The starting design is a 78-residue helical minibinder set against a target known as Phage-related protein.

Target sequence: MNTLKAVVWMGSSKDDLIAFPADARREAGYQLESVQRGEEPQDWKPMSSIGPGVREIRIREPSGAFRVMYLATRPEAIYVLHCFQKKSQQTSRQDLALAKARLKAVSNAT

Starting binder sequence: SKRKAVIELAISKIEEVITAFPFWKYGDEEIEREEKRKRKGLPEKLKRFLKEFLRLYEEEGLDFAEAMQKVIALIQAE

Predicted structure:
């Protein structure tokens, strides 16, 4: 039986992705589907400053630049840590801190 | 307590897997409608799968990831 790896949405990350403009939401979802199949997103970078194995999907649409931070190294699920629109060239300290806190919540329960 | 945190996370994860759907393919009104549909019978399903998670975790001694992986596979097979 072929099943897609499940997604677990930390904190408000699902609602935040739903709130993306439709073009960005659609693209983020398709890239997450690739991760669910064990593939890599089209455009991603490691986010070692948040923690080992954390990656960031990069999405650029006419509506803006968007990011999806996730962890896919655990066997039971993909954990989406934070979804946000990038307002500047650098990821804000608030976005990094939020993703770190949500990663810690995963580690504390598991 | 650690047990309380484990149960709360397990409930959250099981619920999310039961109600999962490709919402990015849908418009806003359709997302709301599909979420209602996926939640039909949720309390009964959640109780059943949480009970199995706890049996695996507490009685068989699997770690969180192993127990959750097995429960997720059961949810997706339905």
């Amino acid at each position: 039986m072929n099943t897609l790896k499940a997604v677990v949405w930390m904190g408000s990350s699902k609602d935040d992705l739903i709130a993306f403009p439709a073009d960005a939401r659609r693209e983020a979802g398709y890239q997450l589907e690739s991760v669910q199949r064990g593939e890599e997103p089209q455009d991603w970078k490691p986010m070692s400053s948040i923690g080992p194995g954390v990656r960031e999907i990069r999405i650029r649409e006419p509506s803006g630049a968007f990011r999806v931070m996730y962890l896919a190294t655990r066997p039971e699920a993909i954990y989406v840590l934070h979804c946000f629109q990038k307002k500047s060239q650098q990821t804000s300290r608030q976005d990094l801190a939020l993703a770190k806190a949500r990663l810690k919540a995963v580690s504390n329960a598991t | 307590s650690k047990r309380k945190a484990v149960i709360e996370l397990a409930i959250s994860k099981i619920e999310e897997v039961i109600t999962a759907f490709p919402f990015w393919k849908y418009g806003d009104e359709e997302i709301e409608r599909e979420e209602k549909r996926k939640r039909k019978g949720l309390p009964e399903k959640l109780k059943r799968f949480l009970k199995e998670f706890l049996r695996l975790y507490e009685e068989e001694g699997l770690d969180f990831a192993e127990a959750m992986q097995k429960v997720i596979a059961l949810i997706q097979a339905e």

All structures and binding effects described here are computed predictions, not measurements.

Binder helix 1 lies along the target's strands, where its K13 rests on target V8 and Y79 and its E16 hydrogen bonds to the backbone of target W9. In the following loop, binder F23 sits among target W9, K14, L17, I18 and R25, and binder W24 lies against a target helix at R25, G29 and E33. Binder K25, D28 and E35 form salt bridges with target E33, R25 and K14, respectively. Binder helix 4 covers the target loop at P75 and E76.

## Q76I

Compared with the starting design, Q76I is predicted to preserve affinity. The glutamine in binder helix 4 touches target T3 and hydrogen bonds to the backbone of target L4, whereas isoleucine finds no lasting partner. Those contacts appear dispensable, and the starting design remains the current lead.

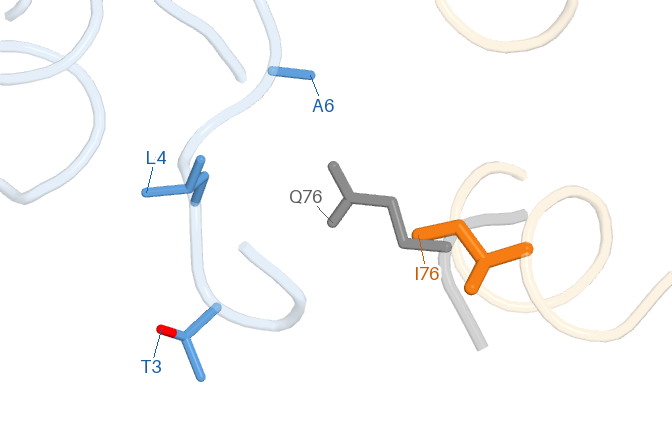
Q76I beside target T3, L4 and A6, with the old side chain gray, the new one orange and target residues blue. These views use one predicted model apiece and draw its polar contacts as dashes; the text goes by what most predictions agree on, which may be fewer bonds.

## K2H

The computed verdict on K2H is essentially unchanged binding. Lysine at the start of binder helix 1 only grazes target N108, while histidine hydrogen bonds to that residue's backbone. A bond at the rim competes with water, which may explain the lack of benefit. The lead keeps K2.

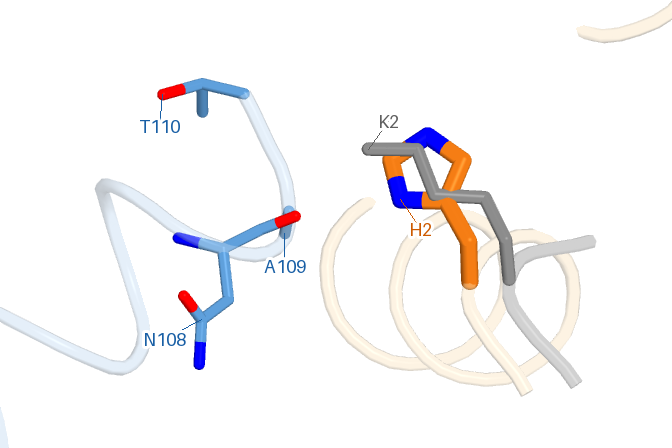
K2H near target N108, A109 and T110.

## E35Q

Relative to the current lead, E35Q seems to leave modelled complex formation unaffected. Removing this charge from binder helix 2 breaks the salt bridge to target K14, leaving glutamine in faint contact with target I18. Binder E16 pairs with that lysine instead, possibly compensating. The mutation is not kept.

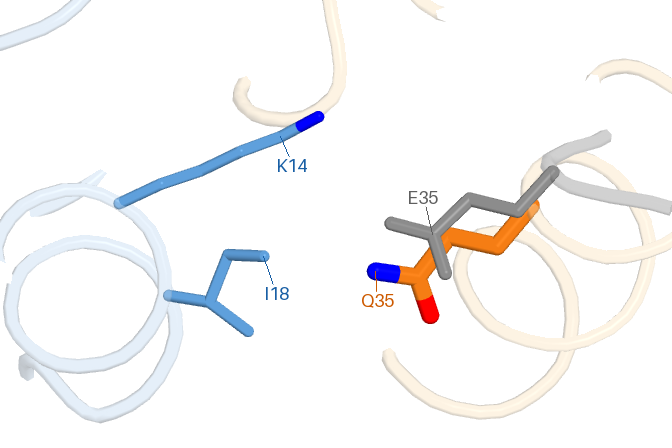
E35Q with target K14 and I18.

## Q76H

Q76H reads as a non-event for predicted binding. Like isoleucine, histidine gives up the contacts with target T3 and L4 and makes no stable ones of its own. Two quite different replacements thus suggest that little depends on this side chain. Glutamine stays.

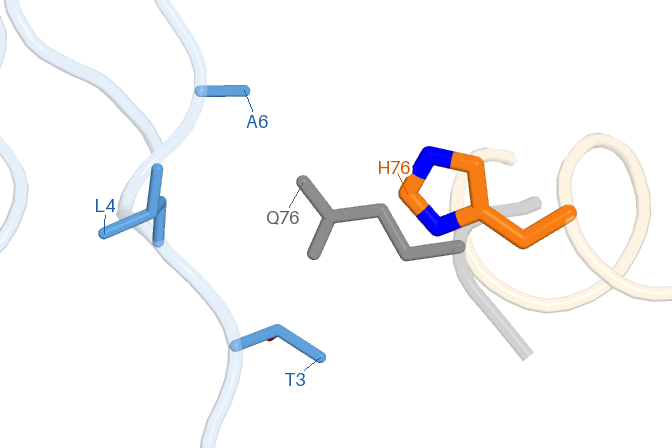
Q76H alongside target T3, L4 and A6.

## A77T

A77T is expected to match the current lead in affinity. Neither alanine nor threonine engages the target consistently from this end of binder helix 4, so the added hydroxyl and methyl groups presumably have nothing to act on. The lead is unchanged.

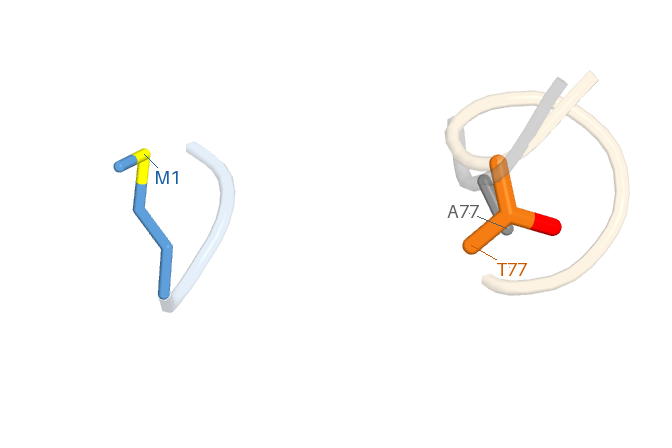
A77T shown with target M1.

## I31Y

For I31Y, the prediction is reduced binding. Isoleucine in binder helix 2 brushes target R25, while tyrosine leans on target I18. Among the losses elsewhere is the hydrogen bond from the binder's Y26 backbone to target R25, so the bulky ring may disturb the neighboring loop. The lead retains I31.

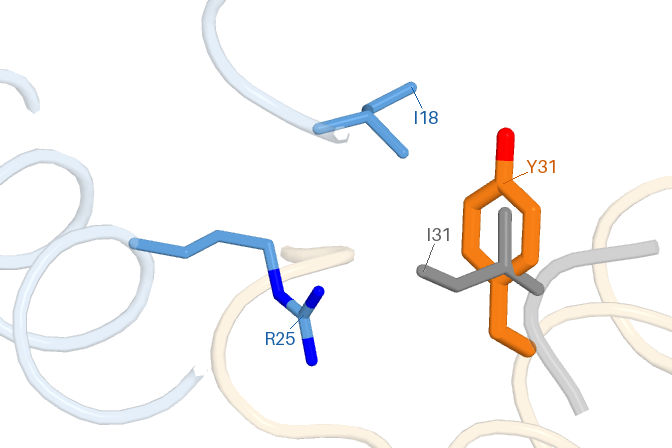
I31Y next to target I18 and R25.

## M68K

Against the current lead, M68K is predicted to strongly disfavor complex formation. Methionine in binder helix 4 rests against target E76. Lysine might seem a natural partner for that glutamate, but the mutant cannot be placed reliably on the target, so no new contacts explain the result. One possibility is that the site needs nonpolar packing and tolerates a charge poorly. The mutation is dropped.

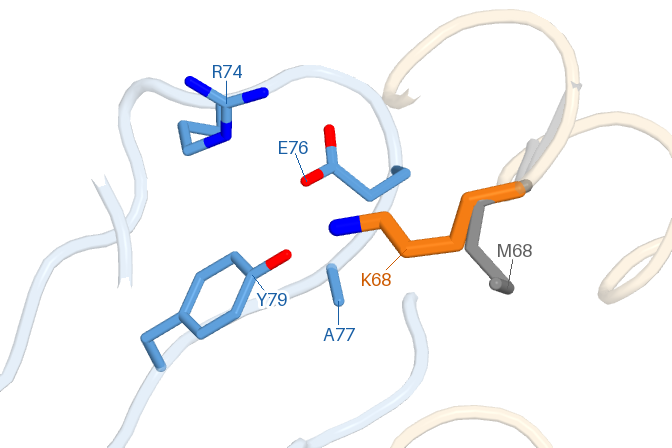
M68K laid onto the current lead's pose, near target R74, E76, A77 and Y79.

## G27S

G27S comes out as a gain for predicted binding. Glycine and serine both make only glancing contact with target R25, so the contacts do not explain the improvement. Serine allows fewer backbone conformations and may steady the binder loop that carries F23 and W24. This mutant becomes the current lead.

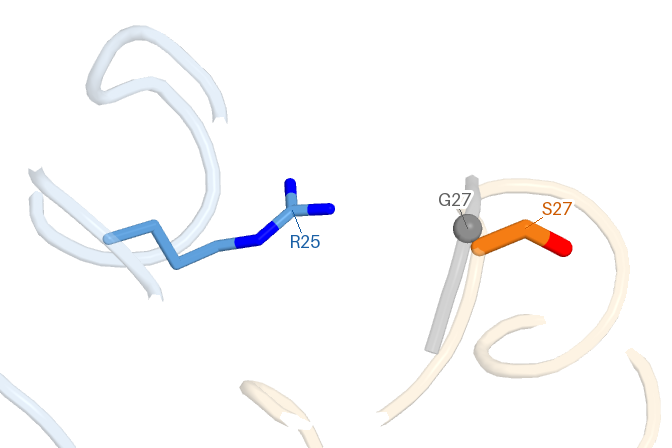
G27S beside target R25.

## P22H

P22H, compared with the new lead, is predicted to leave affinity about the same. Proline in the binder loop hardly reaches target E33, whereas histidine lies against it and hydrogen bonds to both it and target Q36. Binder W24 also adds contacts with target W9 and Y30. Losing proline's rigidity may offset these additions, and the mutation is not carried forward.

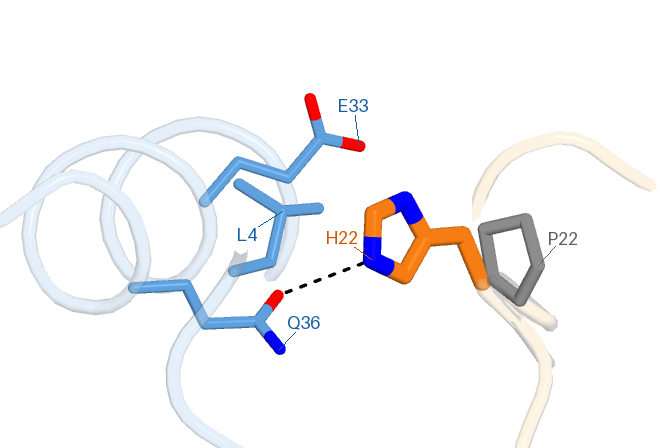
P22H with target L4, E33 and Q36.

## E16S

The modelled verdict on E16S is improved binding. In the current lead, this helix 1 glutamate rests on target W9 without the backbone hydrogen bond seen at the start. Serine makes that bond and fits against target V8. The binder's T19 backbone also gains a hydrogen bond to target K14, although binder Y26 loses its bond to target R25. A short polar side chain may let the helix settle better against the strand. E16S joins G27S in the lead.

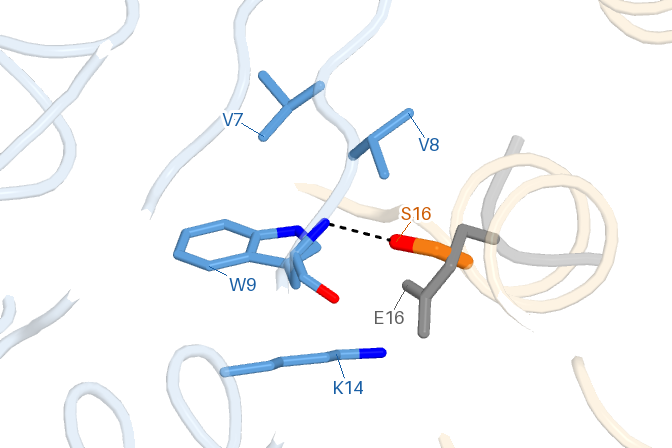
E16S among target V7, V8, W9 and K14.

## F21H

F21H appears to make little difference to computed complex formation. Either ring at this binder loop position only skims target K14, which suggests that the side chain contributes little to the interface. The lead keeps phenylalanine.

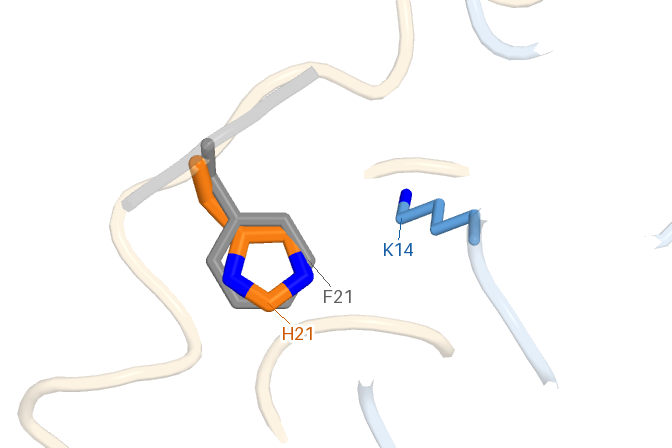
F21H near target K14.

## F23W

F23W amounts to a loss for predicted binding. Tryptophan retains the contacts with target W9, L17, I18 and R25 but trades target K14 for G29. Next door, binder W24 moves from target R25 to R26 and loses its hydrogen bond to target E33. The larger ring probably overfills a site that suits phenylalanine, displacing its neighbor. F23 stays.

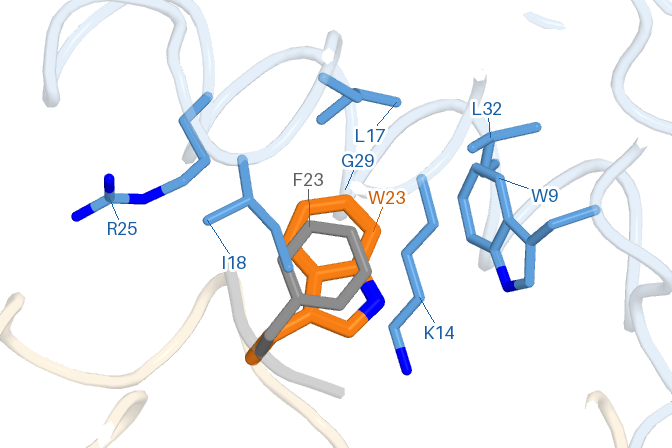
F23W amid target W9, K14, L17, I18, R25, G29 and L32.

## E35Q with G27S and E16S

Added to the current lead, E35Q is again predicted to preserve affinity. The salt bridge to target K14 gives way to marginal contacts with target D15 and I18. This time the binder has no E16 to step in, so the simpler reading is that the bridge is worth little overall. The lead is unchanged.

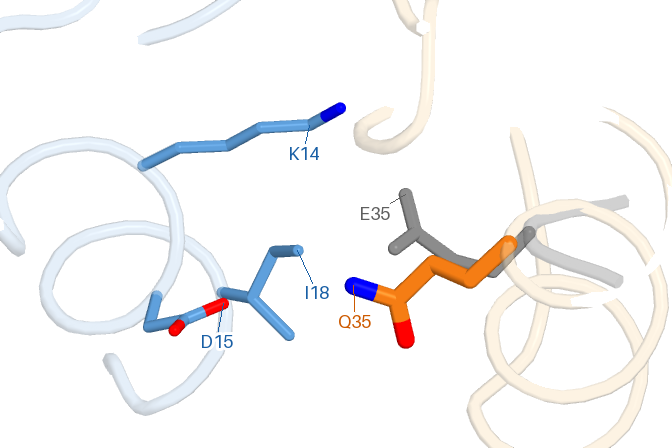
E35Q alongside target K14, D15 and I18.

## W24F

The prediction for W24F is sharply reduced binding. Phenylalanine still meets target R25, G29, Y30 and E33, but lacks the indole NH that bonds to E33. The binder also shifts on the target, and its K13 loses contact with target Y79 and V106. Since several neutral mutants also lose the E33 bond, the size and shape of the indole probably matter beyond that bond alone. The lead retains W24.

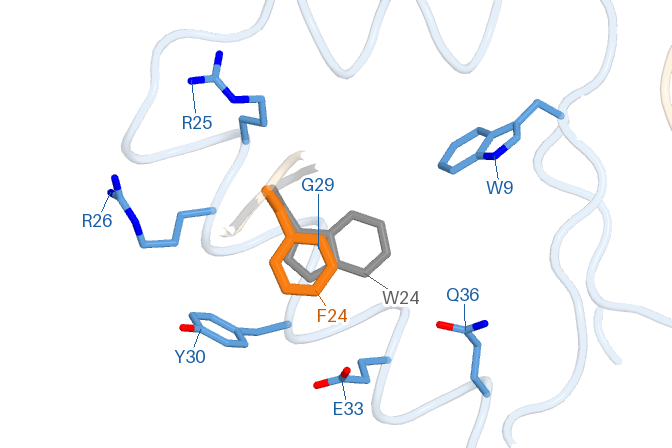
W24F with target W9, R25, R26, G29, Y30, E33 and Q36.

## F23L

Relative to the current lead, F23L seems to heavily disfavor complex formation in the model. Leucine reaches target W9, L17 and I18 but not K14 or R25, and the salt bridge from binder K25 to target E33 disappears. Hydrophobic character alone looks insufficient, and a flat ring may be needed to span the site. The mutation is set aside.

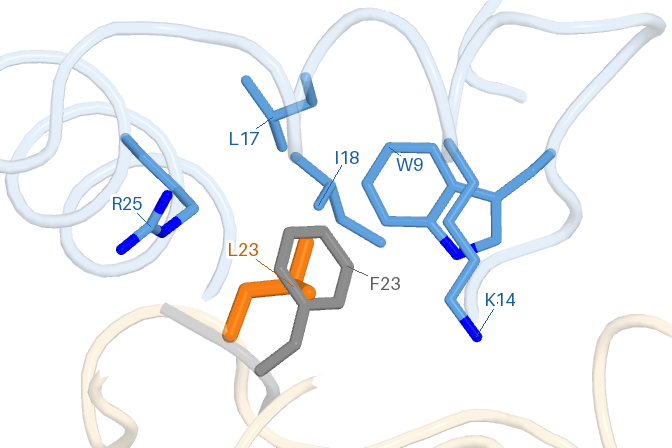
F23L among target W9, K14, L17, I18 and R25.

## W24N

W24N registers as a large loss for predicted binding. Tryptophan stretches along the target helix from R25 to E33, while asparagine touches only target R26 and G29. Binder F23 also loses target K14, and binder K25 its bridge to target E33. Asparagine can donate hydrogen bonds but is apparently too small and polar to replace the indole. W24 stays.

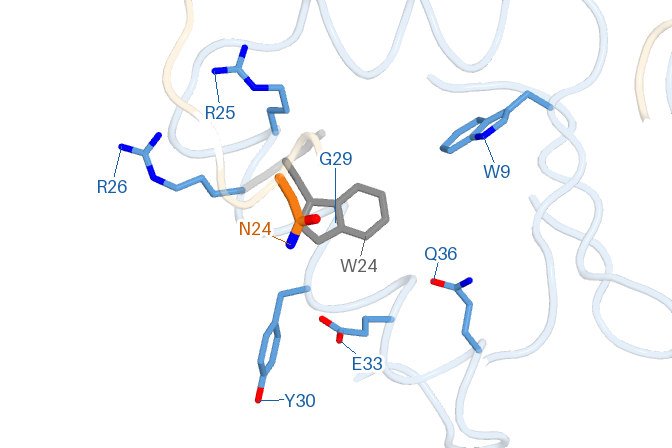
W24N near target W9, R25, R26, G29, Y30, E33 and Q36.

## K13V

K13V, compared with the current lead, is predicted to greatly enhance affinity. Valine keeps lysine's contacts with target V8 and Y79 while giving up a hydrogen bond to the backbone of target V106. Binder A5 and V6 now settle on target A109, and A5 also on target N108, though binder helix 4 sheds some contacts. A compact nonpolar side chain likely suits this hydrophobic patch better than a long charged one. The mutation is kept.

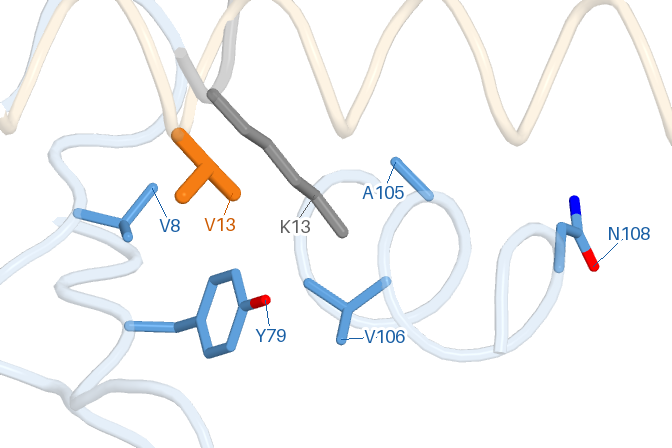
K13V beside target V8, Y79, A105, V106 and N108.

## The resulting design

The best design overall combines G27S, E16S and K13V and is predicted to bind far better than the start, with a confidently modelled interface.

Final binder sequence: SKRKAVIELAISVIESVITAFPFWKYSDEEIEREEKRKRKGLPEKLKRFLKEFLRLYEEEGLDFAEAMQKVIALIQAE

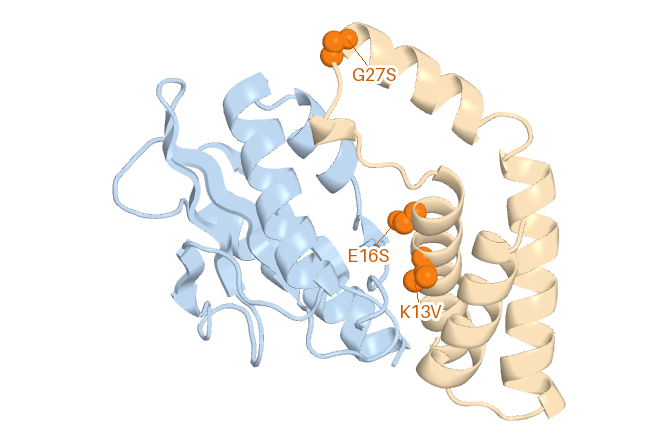
The whole final complex, with the target pale blue, the binder pale orange and the changed side chains V13, S16 and S27 as orange spheres.

## What the target wants

The predictions favor an aromatic pair in the binder loop: phenylalanine at 23 for the site around target W9, L17 and I18, and tryptophan at 24 along the target helix from R25 to E33. On binder helix 1, they favor a compact hydrophobic residue at 13, facing target V8 and Y79, and a small polar one at 16, by the backbone of target W9. Serine is preferred to glycine at binder position 27, for uncertain reasons.

The changes tried at binder positions 2, 21, 22, 35, 76 and 77 have little computed effect, even when they add or remove polar contacts. The predictions argue against resizing binder F23, shrinking W24, placing tyrosine at 31 or replacing M68 with lysine.